User: How can a binder grip a surface crowded with acidic side chains, with hydrophobic ones scattered among them? The site lies mostly on strands of a bacterial collagen-like protein, and the binder is a 65-residue minibinder with two helices.

Target: MKHSKSLLPLLSILLLTQACTITNEGPRGPQGNDGADGVQIYSSTSTIFADDFDIVDEFVSINEFEWDLLDESTVDEGLVLGYLQFEGTTSWHALPFSTPFENDLVNLRYVFDINSFDLLLEGEVADNNEVNEDLFDGDVLRVVAIPPSLLFKSKGLDYRNYNQVAEFYGLDDE

Starting binder: NGLGPIPTKEEIRIELDINLAELKARRNSGEISEDEYKEILDPHVQAYLDKKRIQRQRKAAEAAQ

Computed backbone of the complex, before any changes:
């Protein structure tokens, strides 16, 4: 029971709020800095909701984010970066992100393909220890896609530091 | 009709669940370790994600007709 989705009344309330917020307020990623070549970098900002996780088993849950600007050249030869901001804070943490929770290690990592960016939440504990999908509920995911033509301009850039990446490429932080 | 019916997301999940049940039985019996379980699980998870992506693409194409 503890690791089941036993929060049905809260889930119903969250679904109504989340659907209105996510569906209508989805990120329009600011236009990235288009260097002299006219190539643009895009970002996408989304809220992570516990109820959106598709639970695979006691080790893996998945949260899928569709993103139609993630094209084949960027997937194959570019760089796709994920960042996590905890609700109510301003700092960005690079993915993959690992943190202890209760007596176990929890990992938040991502996989991506054309038009998709998927968060994978991985734990080592079975359902009795299942507050994993709640752990990041309400937190913010930001994804940055850098086409291959712009990677040469960024030598020495620390991609784990979102603020450096945003400043270098002219991404909107507001 | 060459492609057949588009599976639902639930049908795609059921296929994953069948594979998971077999894999969990092998782990629980000791036939495979937890590390081996995670290694075998990863391609099943990736295939599950791929099938859902393809399903969305086919539904979008059907709606555009």
């Amino acid at each position: 029971m503890k690791h089941s989705k036993s929060l049905l009344p809260l889930l119903s309330i969250l679904l109504l709020t989340q659907a209105c917020t996510i569906t209508n307020e989805g990120p329009r990623g600011p236009q990235g800095n288009d260097g002299a070549d006219g190539v643009q970098i895009y970002s996408s900002t989304s809220t992570i909701f516990a109820d959106d996780f598709d639970i695979v088993d006691e080790f893996v849950s998945i949260n899928e984010f569709e993103w139609d600007l993630l094209d084949e050249s960027t997937v194959d030869e570019g760089l796709v970066l994920g960042y996590l901001q905890f609700e109510g804070t301003t700092s960005w943490h690079a993915l993959p992100f690992s943190t202890p929770f209760e007596n176990d290690l929890v990992n938040l990592r991502y996989v991506f393909d054309i038009n998709s960016f998927d968060l994978l939440l991985e734990g080592e504990v079975a359902d009795n220890n299942e507050v994993n999908e709640d752990l990041f509920d309400g937190d913010v995911l930001r994804v940055v896609a850098i086409p291959p033509s712009l990677l040469f301009k960024s030598k020495g850039l620390d991609y784990r530091n979102y603020n450096q990446v945003a400043e270098f490429y002219g991404l909107d932080d507001e | 009709n060459g492609l057949g019916p588009i599976p639902t997301k639930e049908e795609i999940r059921i296929e994953l669940d069948i594979n998971l049940a077999e894999l969990k039985a092998r782990r629980n019996s000791g036939e495979i370790s937890e590390d081996e379980y995670k290694e075998i699980l990863d391609p099943h998870v990736q295939a599950y994600l791929d099938k859902k992506r393809i399903q969305r693409q086919r539904k979008a194409a059907e709606a555009a007709q």

Model: It has to cover nonpolar surface while leaving the carboxylates either water or polar partners. Every structure and outcome here is a computed prediction, with no binding measurement behind it.

User: Will the target be bound less tightly after the binder mutation L49Y?

Model: Yes, less tightly, by prediction. L49, on helix 2, rests against target I62, E64 and D118. With tyrosine the binder has no reliable placement, perhaps because the ring is too bulky. The start remains our baseline, the best design so far, on which each round builds.

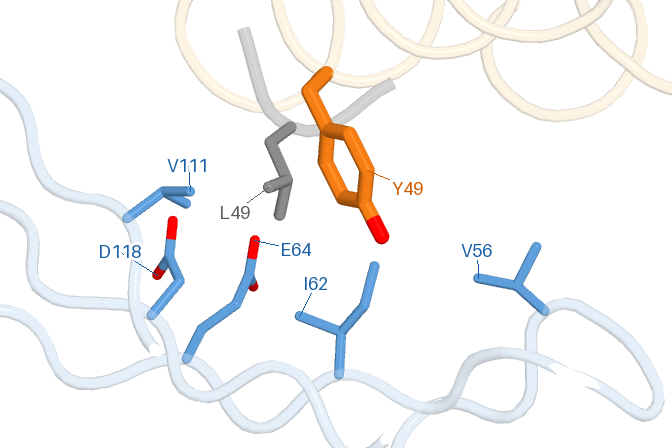
L49Y overlaid on the earlier pose, with the old side chain gray, the new one orange, and target V56, I62, E64, V111 and D118 blue. Here and below, any dashes link polar atoms that lie close in one sampled model; some don't hold up in repeat predictions, and the text doesn't count them.

User: Compared with the baseline, does K52A improve binding?

Model: No, predicted binding declines sharply. K52, on helix 2, forms salt bridges with target D54 and E64. Alanine has neither the reach nor the charge for them, which probably explains why no convincing complex emerges.

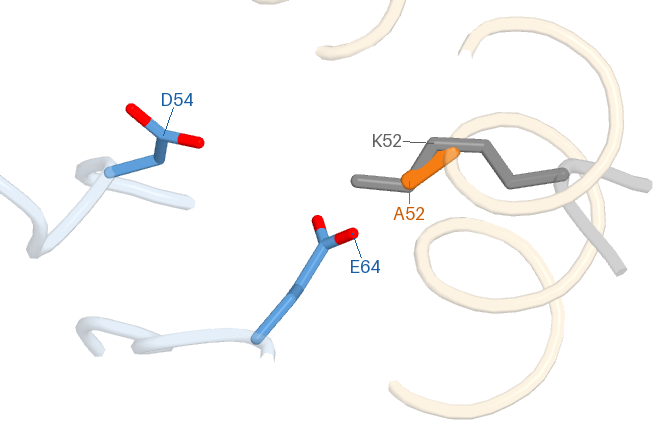
K52A beside target D54 and E64.

User: Suppose someone swaps in Y48T. Is that an upgrade?

Model: No, a predicted downgrade. Y48, on helix 2, hydrogen-bonds to target D54 and lies against both it and I62. Threonine keeps a hydroxyl but is probably too short to do either job, and the pose becomes uncertain.

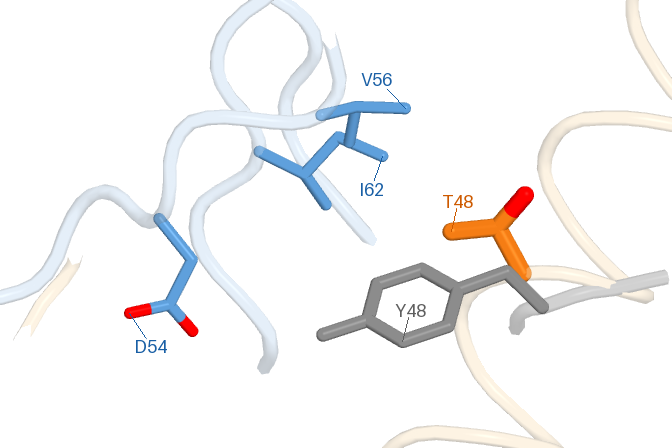
Y48T with target D54, V56 and I62.

User: Does the R27L variant bind more tightly than the baseline?

Model: Yes, it is predicted to, and it becomes the baseline. R27, on helix 1, forms a salt bridge with target E58, whereas leucine finds no lasting partner. The contacts do not explain the gain.

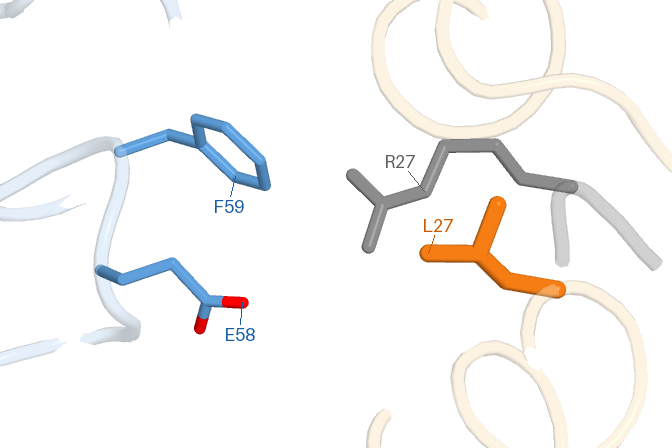
R27L near target E58 and F59.

User: Is binding preserved, improved or reduced following Q57L?

Model: Improved, in the prediction, so L57 is carried forward. Q57, on helix 2, has no stable contact, but leucine settles against target N115, and binder R53 now meets target S116. The extra packing may steady this end of the helix.

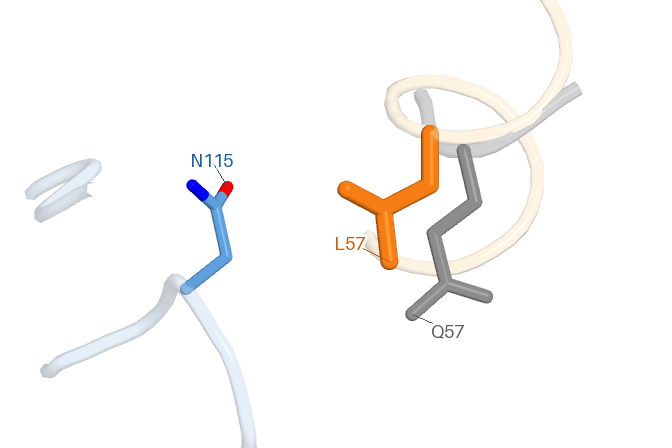
Q57L beside target N115.

User: Do V45K, R53M and L57T together reduce affinity?

Model: Yes, they greatly reduce predicted affinity. All sit on helix 2. In the baseline, V45 grazes target V56, I62 and L120, R53 forms a salt bridge with target D113, and L57 touches target N115. The variant has no dependable pose. A charge beside hydrophobic residues, a lost ion pair or reduced packing could each be responsible.

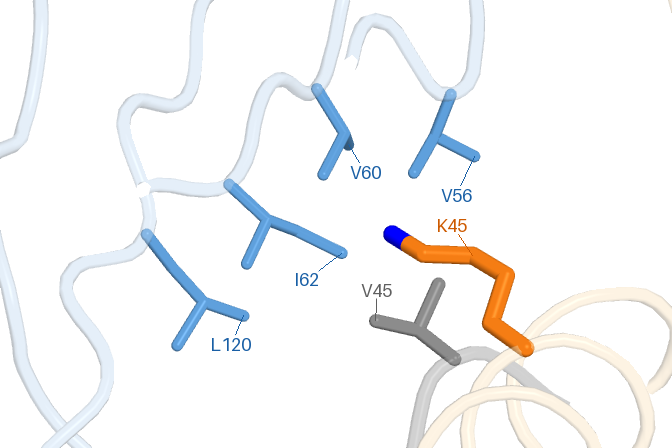
V45K overlaid on the earlier pose, with target V56, V60, I62 and L120.

User: Will the target be bound less tightly after L27R, E34L and Q46L?

Model: No, more tightly, as modelled, and all three enter the baseline. R27 regains its salt bridge with target E58. On helix 2, position 34 moves from target V125 and A126 to F59, and L46 packs against target V111, which glutamine only brushed.

Other contacts shift too. Binder Y37 leaves target V125 for F59. Binder K38 also reaches F59, losing a salt bridge with target E122 but escaping the like charge of target R109, which now pairs with binder D42. Better hydrophobic coverage plausibly helps, but no single mutation can take the credit, and leucine was the better residue at 27 when changed alone.

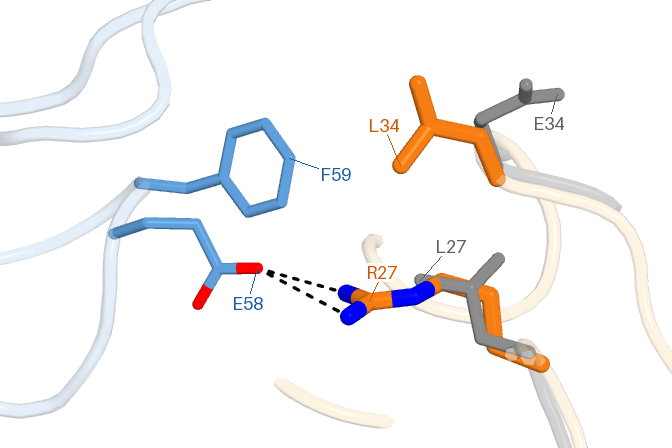
E34L and L27R near target E58 and F59, with the old binder overlaid on the new pose.

User: Against this baseline, does L46F improve binding?

Model: No, computed binding declines steeply. L46 fits against target V111, while the phenylalanine variant cannot be placed with confidence. Both side chains are hydrophobic, so size or shape is the likely problem.

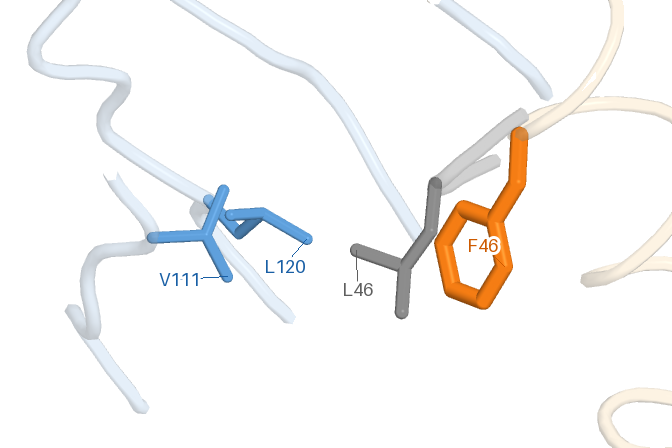
L46F overlaid on the earlier pose, with target V111 and L120.

User: Would swapping in K38V be an upgrade?

Model: No, a large predicted downgrade. K38 lies against target F59, forms a salt bridge with target E124 and hydrogen-bonds to that residue's backbone. Short, uncharged valine cannot supply those polar links, which may be why no clear pose results.

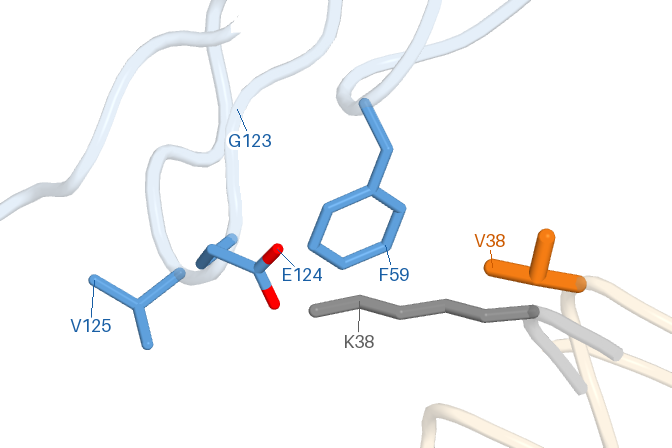
K38V overlaid on the earlier pose, with target F59, G123, E124 and V125.

User: Does the Q55R variant bind more tightly than the baseline?

Model: No, predicted binding is far weaker. Neither residue at this helix 2 position holds on to the target. Elsewhere, binder R13 loses its hydrogen bond to the target V56 backbone, and binder V45 and L46 come away from target V60 and V111. The effect seems indirect, and its cause is unclear.

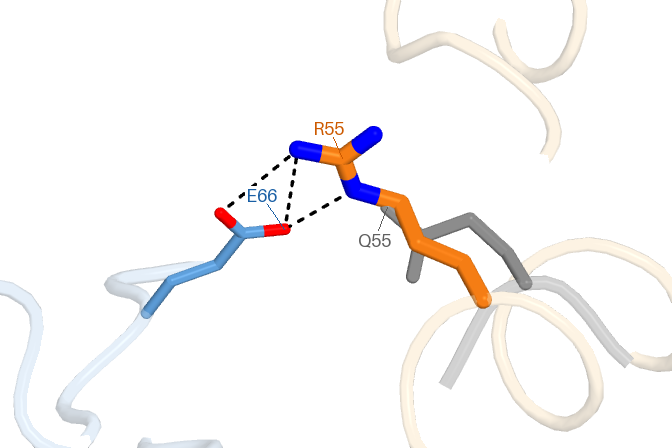
Q55R and target E66, with the old binder overlaid on the new pose.

User: Is binding preserved, improved or reduced following R13Y?

Model: Greatly reduced, by prediction. R13, on helix 1, pairs with target D54 and hydrogen-bonds to the backbone of target I55 and V56. Tyrosine lacks arginine's charge and multiple donors, so it probably cannot hold that strand, and the binder's position becomes doubtful.

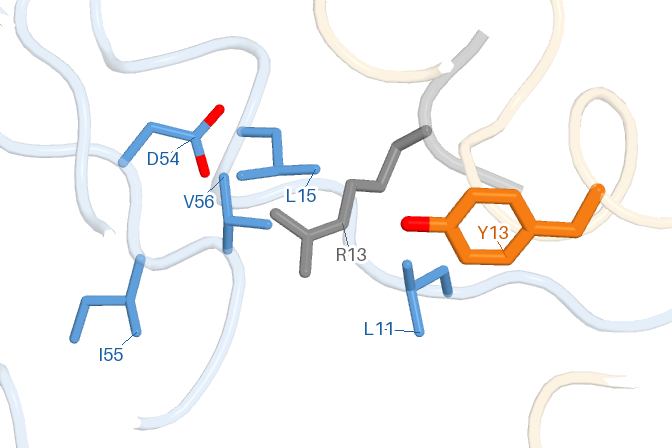
R13Y overlaid on the earlier pose, with target residues including D54, I55 and V56.

User: Does K38L reduce the binder's affinity?

Model: Yes, expected affinity drops sharply. Leucine could in principle cover target F59 as K38 does, yet no trustworthy pose appears. Like valine, it offers nothing to target E124, which suggests that lysine's charged tip matters here.

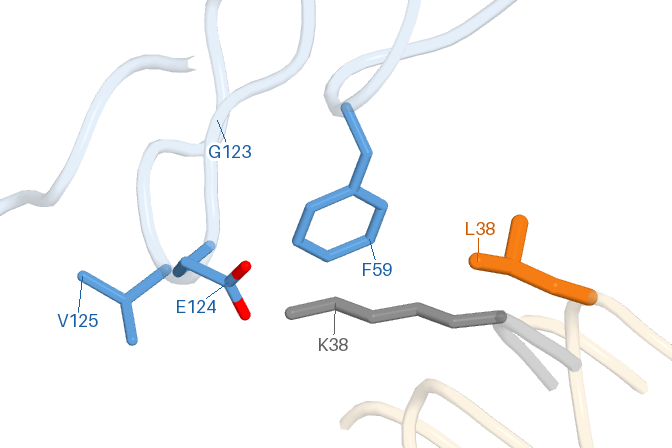
K38L overlaid on the earlier pose, with target F59, G123, E124 and V125.

User: Will the target be bound less tightly after R56E?

Model: Yes, far less tightly, as computed. R56, on helix 2, forms salt bridges with target E64 and E66 and hydrogen-bonds to the side chain and backbone of target N115. Glutamate would likely turn that attraction into repulsion, and the variant has no settled placement.

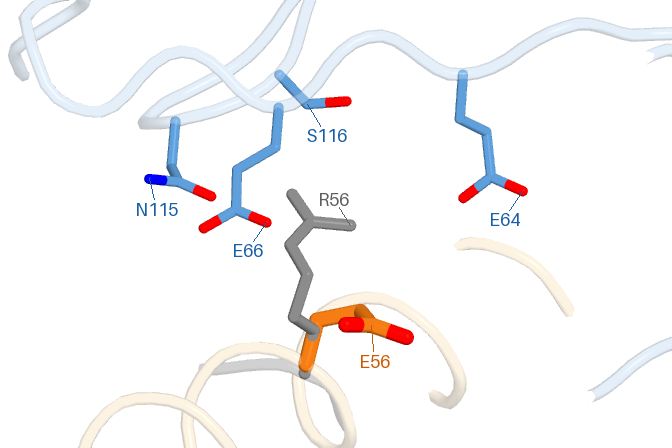
R56E overlaid on the earlier pose, with target E64, E66, N115 and S116.

User: Does combining I18T, L49M and R56K improve on the baseline?

Model: No, modelled binding declines. Position 18, on helix 1, makes no consistent contact either way. M49 keeps target I62, D118 and L120 but trades E64 for V111. K56 keeps the salt bridges but loses the packing against target E66 and the hydrogen bonds to target N115. Those losses may matter, though this round cannot separate the mutations.

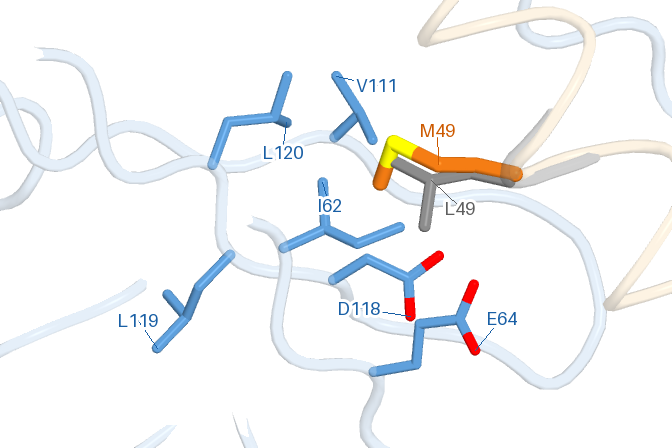
L49M among target I62, E64, V111, D118, L119 and L120, with the old binder overlaid on the new pose.

User: Suppose G4T, I14R and N19E go in together. Is that an upgrade?

Model: No, more of a wash in the prediction, so the baseline stays. Position 4 is in a loop, 14 and 19 are on helix 1, and none engages the target steadily before or after. Binder R56 loses its hydrogen bond to the target N115 backbone, with no evident net cost.

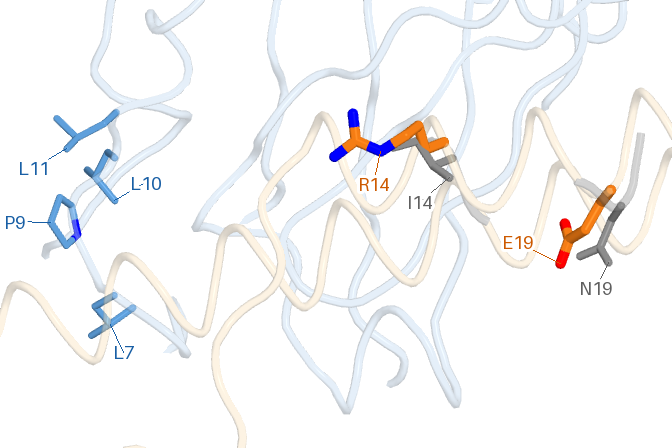
I14R and N19E with target L7, P9, L10 and L11.

User: Does the Y37W variant bind the target more tightly than the baseline?

Model: No, binding is predicted to be much weaker. Y37, on helix 2, hydrogen-bonds to target D57 and leans against target F59. Tryptophan is still aromatic, but it is larger and lacks the hydroxyl. Either difference could explain why this variant finds no well-defined position on the target.

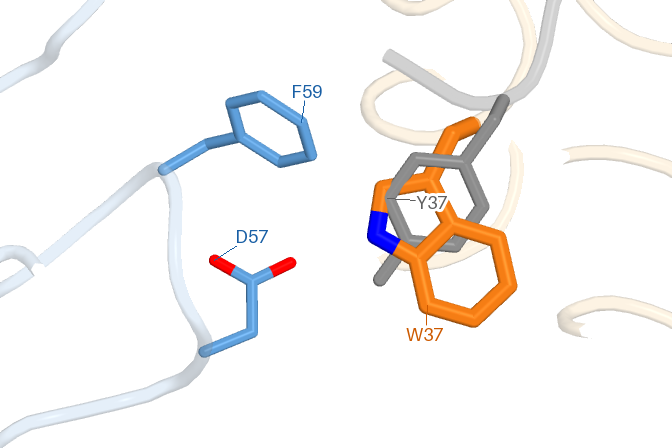
Y37W overlaid on the earlier pose, with target D57 and F59.

User: Which design comes out best overall?

Model: The one carrying E34L, Q46L and Q57L, with position 27 back to arginine. Its predicted binding is far better than the start's, and its interface is modelled with confidence.

Final binder: NGLGPIPTKEEIRIELDINLAELKARRNSGEISLDEYKEILDPHVLAYLDKKRIQRLRKAAEAAQ

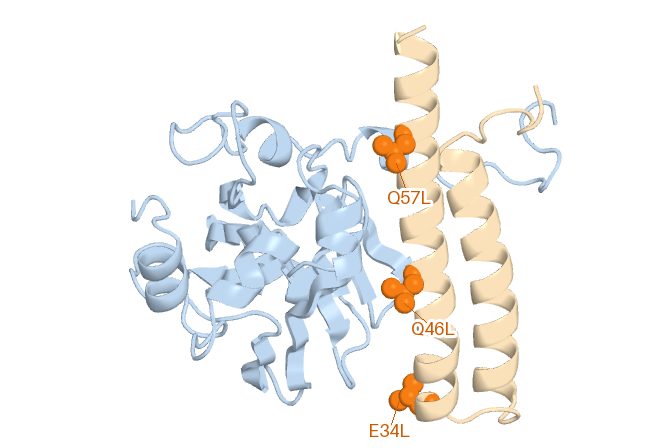
The final complex, with the target pale blue, the binder pale orange and side chains that differ from the start as orange spheres.

User: So what does this target want from a binder?

Model: The predictions favor long, positive side chains that meet particular target acids: R13 at D54, K38 at E124, K52 at D54 and E64, and R56 at E64 and E66. Binder R53 pairs with target D113 too, though it is never changed alone. They also favor leucine for packing, with binder L49 on target I62 and L57 on target N115. Binder L34 on target F59 and L46 on target V111 fit the pattern, but arrive as part of a group. Tyrosine suits binder positions 37 and 48, where a ring can pack while a hydroxyl reaches a target aspartate.

They argue against bulkier aromatics at binder positions 37, 46 and 49, against removing the charge at 13, 38 or 52, and against reversing it at 56. Positive charge alone is no recipe, even on this acidic surface: the salt bridge from binder R27 appears dispensable, and arginine at 55, with no partner, is predicted to weaken binding greatly.